# A minibinder for a DUF2283 domain protein

An arginine on a helix stood out in this binding site, which was otherwise built largely from strands and loops. It belonged to the target, a DUF2283 domain-containing protein from a Candidatus Woesearchaeota archaeon. All structures and binding effects described here were model predictions, and experiments might show something different.

Target sequence: MESKHLDARGKGEYTYDFRNDILLFKIKNREYNMSIEFENLVVDIDKEGFITGLRIFDASQLFKLSKIALNKVRSFEFNTKVETGDKKEKVITIQLRFVPMLRNKPMIKQGQDIVREAFSSQIKNSEVLCTVA

Starting binder, a 73-residue minibinder: DKEREREIKLLEKMLERAKKEFKDREKEIKKLEKLIKEAKKKKGKESLEMLRKAARYLARKFPFGYEEYLKAQ

The predicted pose of the binder on its target:
Amino acid sequence: MESKHLDARGKGEYTYDFRNDILLFKIKNREYNMSIEFENLVVDIDKEGFITGLRIFDASQLFKLSKIALNKVRSFEFNTKVETGDKKEKVITIQLRFVPMLRNKPMIKQGQDIVREAFSSQIKNSEVLCTVA
Amino acid sequence: DKEREREIKLLEKMLERAKKEFKDREKEIKKLEKLIKEAKKKKGKESLEMLRKAARYLARKFPFGYEEYLKAQ
């Protein structure tokens, strides 16, 4: 199966919704088409089926960090891979890495690896690398 | 109670935008509207908790409206 590699280094945006504890990773200048929803994660894709952003609910619980620690980052990166599994499901692997800033000091690099499965014809096999602008 | 009134106005604005942009998503728009209406019937912390549920639903279902909501924060 063909897989598209998308380089979005330097095109990423990080937003933290402190009130609602929702973390947003967005690739600049990409047109949104639709979303694939999971329990605590929403994956946004364009019309071609390639990932444009991530929305993570209850982010402080996922990363086991205070909400204050999520307010500012020195840097962030996400790397997503979409593959087709043996049962024709789409397997979405998301690697998140970032350096929070707490009281103007960088913390130790934080990260999570998330794997989700979807039966969707809308998302396409790909690899997307995005880092802060 | 300034926080409550400000949040109501903001979420109502995003509801109106959702209605204009997503006419074929009637069920989801009705749910957002219901959450806002229920928050209006409540007071204090209970109202704010219901408004939080509305904001999270907006964030899940209406990404453009949610972006505007965040910018207005």

That arginine was target R19. Each design was made from the parent sequence, meaning the best binder so far, and compared with it. Residues belong to the binder unless labelled as the target's.

## Charges facing target E37 and K26

The first design combined R60→K and Q73→L. R60, on helix 3, had formed a salt bridge with target E37, hydrogen-bonded to the backbone of target F38 and E39, and lain against target V42 and F57. Q73 had only grazed target R19. In summary, the pair was a predicted setback. K60 still touched target E37 and F57 but lost the salt bridge and hydrogen bonds, while L73 remained marginal. Lysine probably could not replace arginine's branched hydrogen-bond donor, although the two mutations were not separated.

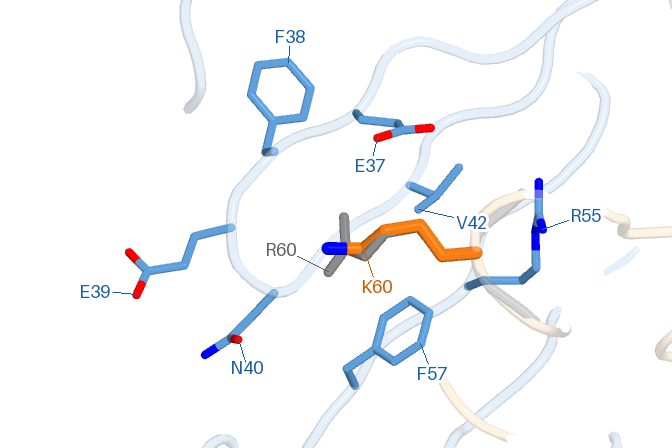
R60→K beside target E37, F38, E39 and F57, with the old side chain gray, the new one orange and target residues blue. Throughout, dashed lines are the polar contacts of just the one model drawn; the discussion ignores those that don't recur across predictions.

E67→K reversed a helix 4 charge that had paired with target K26. For this variant, predicted affinity fell relative to the parent sequence. Two lysines now sat close together, so attraction had probably given way to repulsion.

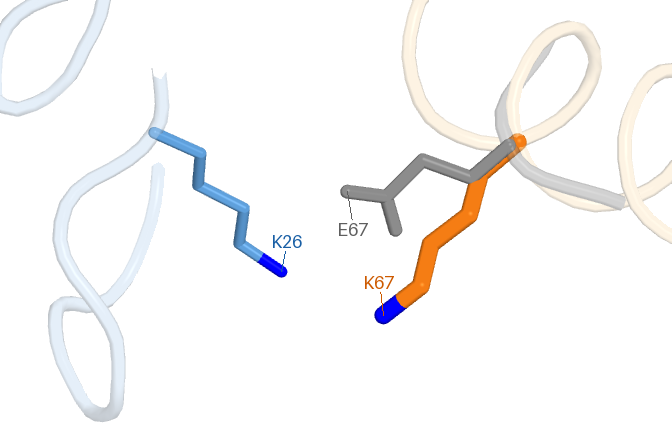
E67→K beside target K26.

R60→D put a short acid in place of the arginine that had bridged to target E37. The modelled complex seemed more loosely bound, and the binder could not be placed reliably. With no new contacts to read, one could only infer that aspartate was ill suited to a glutamate and nearby backbone carbonyls.

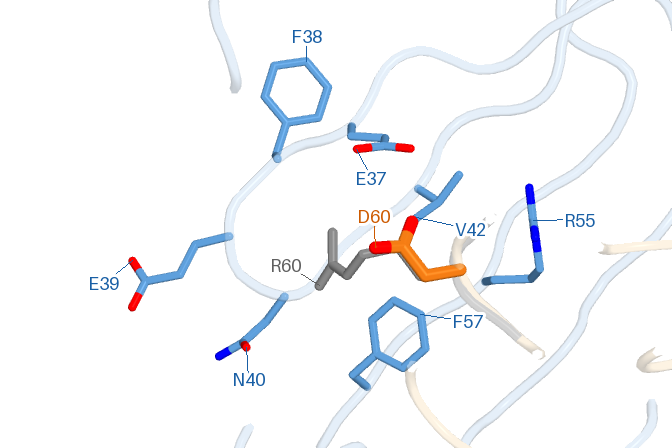
R60→D with target E37, F38, E39 and F57.

## Around target R19, N20 and Y32

A55→S added a hydroxyl to a helix 3 residue that had just brushed target N20. The predicted result was a neutral change, so it was not kept. Serine hydrogen-bonded to target R19 and N20, but Y69 lost its bond to target N20 and E3 no longer leaned on target R19. Gains and losses may have cancelled.

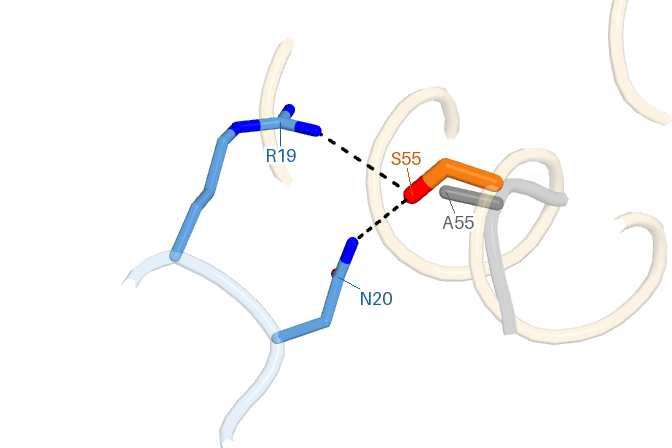
A55→S near target R19 and N20.

Q73→N shortened the terminal residue, which had scarcely reached target R19. Computed affinity stayed about level, and the parent sequence stood. Asparagine was equally peripheral, which probably explained the indifference, even though E3 lost its salt bridge to target R19.

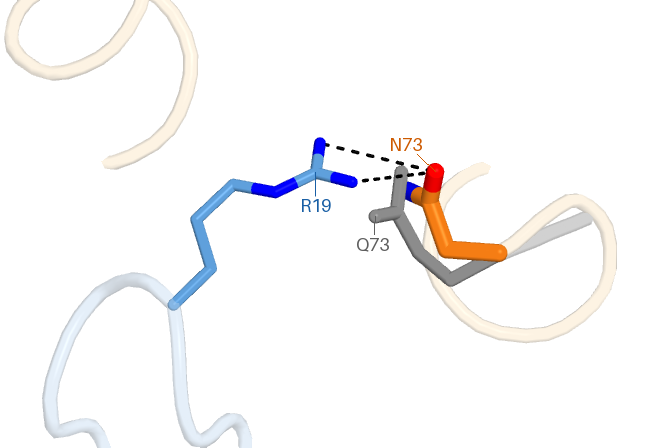
Q73→N near target R19.

Y69→L removed a helix 4 tyrosine that had hydrogen-bonded to target N20. The predicted complex seemed about as tightly bound, and tyrosine was retained. Leucine found no lasting partner and the binder shifted, bringing R56 against target N20 and the backbone of F62 into a hydrogen bond with target R55. These contacts may have compensated.

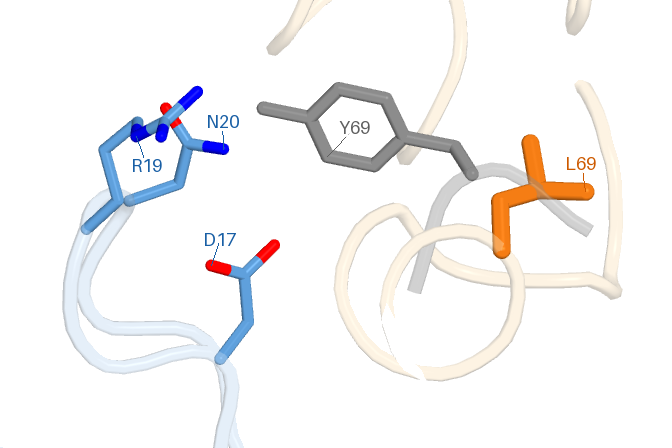
Y69→L with target D17, R19 and N20.

F64→H exchanged the ring that had rested against target Y32 for a smaller, more polar one. This was a neutral change in the prediction and was not adopted. Histidine made only glancing contact with target Y32, suggesting that close packing there contributed little.

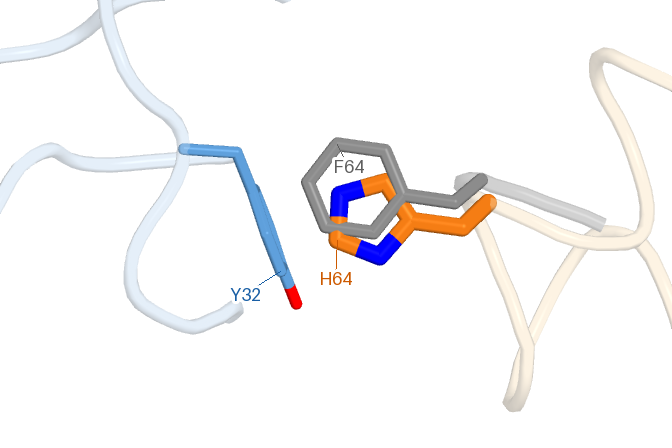
F64→H beside target Y32.

L51→Q altered a helix 3 residue that had made no consistent contact with the target. Predicted affinity rose, and this design became the parent sequence. Q51 hydrogen-bonded to target R19, and E7 replaced E3 in lying against that arginine. An amide can accept a hydrogen bond from arginine where leucine cannot, which probably accounted for the gain.

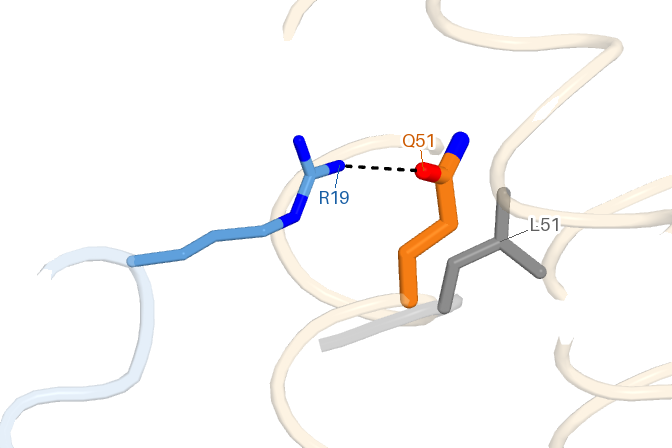
L51→Q beside target R19.

## The target's strands and the neighbours of its R19

Y66→L replaced a helix 4 tyrosine that had hydrogen-bonded to target D17 and nestled against target D17 and I22. The modelled complex seemed far more loosely bound. Leucine touched target D17, I22 and L24 but could offer no hydrogen bond. Hydrophobic contact alone was apparently no substitute for tyrosine's particular combination of ring shape and polar tip.

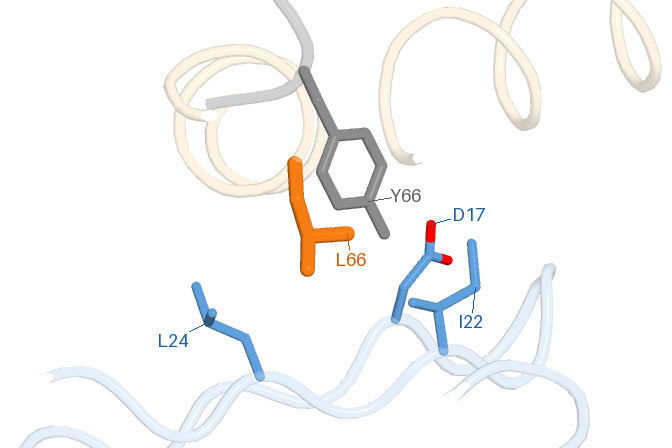
Y66→L among target D17, I22 and L24.

The next design paired Q51→L with R60→K. Q51 had bonded to target R19, and R60 to target E37 and the backbone of target F38 and E39. The prediction amounted to a setback. L51 lost its hold, K60 kept only packing against target E37 and F57, and the salt bridges from E3 and E7 to target R19 disappeared. The reversal at 51 gave up an earlier gain, so the lysine's share of the loss remained uncertain.

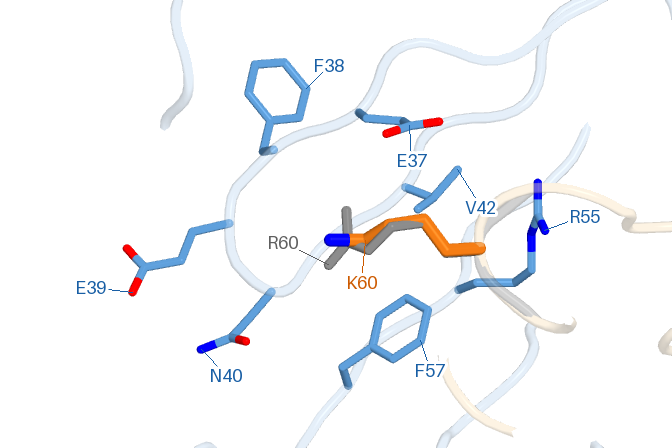
R60→K with target E37, F38, E39 and F57.

E7→Q and R52→I were made together. E7, on helix 1, had lain along target R19 and formed a salt bridge with it, while R52 had paired with target D58. Computed affinity rose, and both mutations entered the parent sequence. Q7 stayed against target R19, I52 lightly touched target R19 and N20, and R56 regained a hydrogen bond to the backbone of target N20. The contacts did not readily explain a gain, since both mutations gave up salt bridges, and neither could be credited alone.

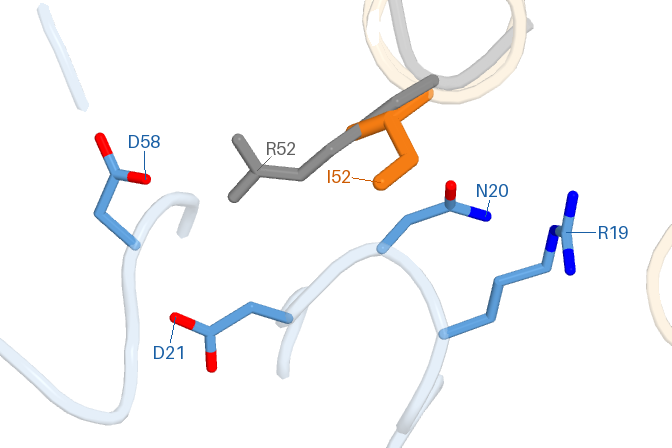
R52→I near target R19, N20, D21 and D58.

## Where helix 3 meets helix 4

A59→D was combined with P63→L. A59 had sat against target F57, its backbone hydrogen-bonded to target R55, and P63 had rested on target Y32. The predicted complex seemed much more loosely bound, and no trustworthy binding arrangement emerged. Aspartate may have forced a charge into a snug spot, or losing proline may have disturbed the start of helix 4; this design could not distinguish the two.

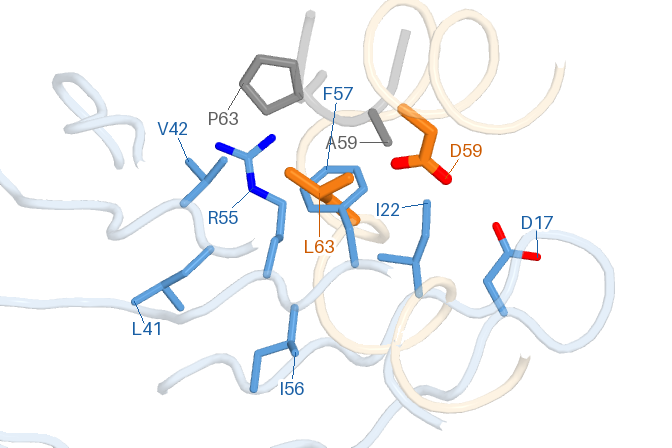
A59→D and P63→L laid onto the earlier design's pose, with target D17, I22, V42, R55 and F57.

F64→W enlarged the ring lying against target Y32. In the prediction, this was a setback. Tryptophan still met target Y32 and gained no other partner, so the contacts left the loss unexplained. Since the smaller histidine had been tolerated, bulk was a plausible cause.

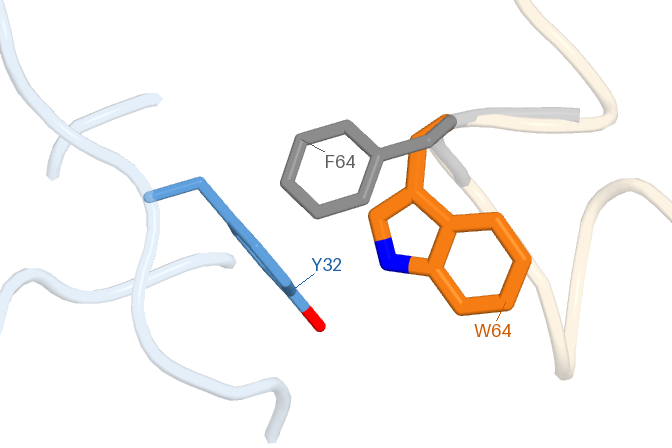
F64→W beside target Y32.

Y66→W replaced the tyrosine that, in this parent sequence, had bonded to target D17 and leaned on target L24. Predicted affinity fell sharply. Tryptophan kept a hydrogen bond to target D17 and also touched target I22, L24 and R55, but Y69 lost its bond to target N20 and L70 lost contact with target L24. The larger ring probably displaced its neighbours. Taken with the leucine result, this suggested that fit mattered here, beyond simply having a hydrogen bond.

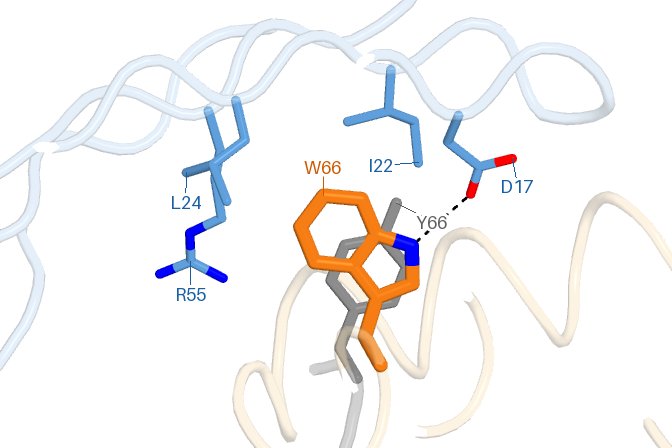
Y66→W among target D17, I22, L24 and R55.

## Polar partners for target D58 and K26

R56→Q changed a helix 3 arginine that had formed a salt bridge with target D58, bonded to the backbone of target N20, and lain against target N20 and F57. The modelled complex seemed more tightly bound, and this design became the parent sequence. Glutamine kept the backbone bond and the contact with target F57, hydrogen-bonded to target D58, and reached target I22. A55 also settled against target N20. The shorter, neutral side chain probably fitted more closely while still satisfying the polar groups.

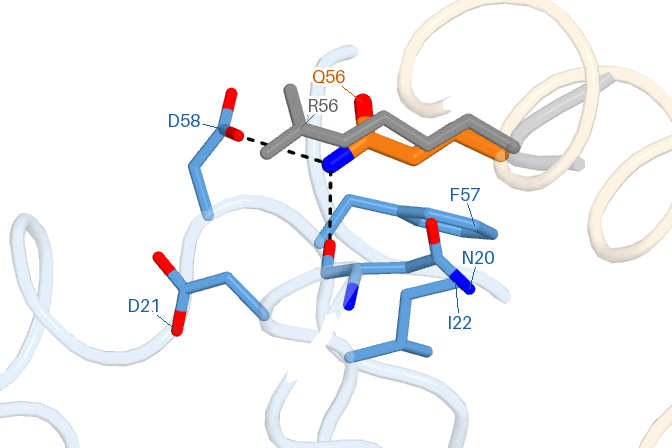
R56→Q among target N20, I22, F57 and D58.

E67→D shortened the acid paired with target K26. The computed outcome was a neutral change, so glutamate stayed. Aspartate preserved the salt bridge, suggesting that charge mattered more than length at this position.

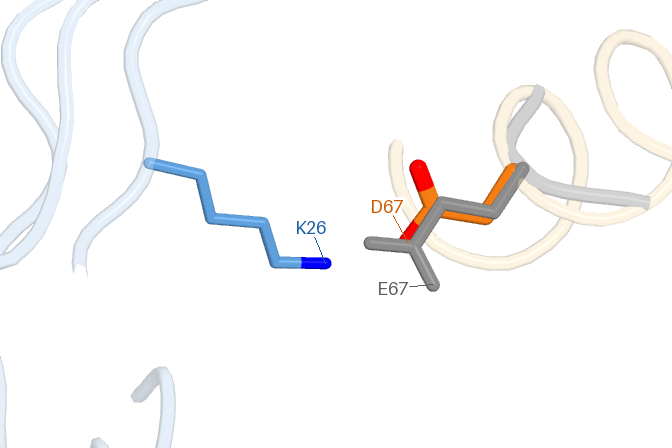
E67→D beside target K26.

## The resulting interface

The best design overall carried E7→Q, L51→Q, R52→I and R56→Q. It was predicted to bind far better than the starting binder, with a confidently modelled interface.

Final binder sequence: DKERERQIKLLEKMLERAKKEFKDREKEIKKLEKLIKEAKKKKGKESLEMQIKAAQYLARKFPFGYEEYLKAQ

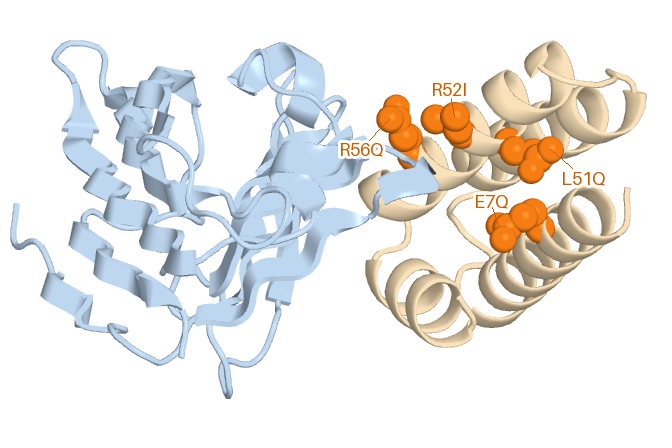
The whole final complex, with the target pale blue, the binder pale orange and side chains that differ from the start as orange spheres.

The predictions favored an interface carried by helices 3 and 4. They preferred tyrosine at 66, facing target D17, I22 and L24, and arginine at 60, facing target E37 and the adjoining backbone. Position 67 suited either acid opposite target K26. Glutamine was favored at 51, as a hydrogen-bond partner for target R19, and at 56, between target N20 and D58. Q7 and I52 were supported only as a pair. Positions 55, 69 and 73 tolerated the substitutions tried, and 64 accepted phenylalanine or histidine.

The predictions argued against leucine or tryptophan at 66, tryptophan at 64, lysine at 67, and aspartate, or probably lysine, at 60. They also favored keeping the compact A59 and P63, although these were only changed together. Throughout, side chains that matched the local shape and polar groups did better in the models than those that merely added bulk.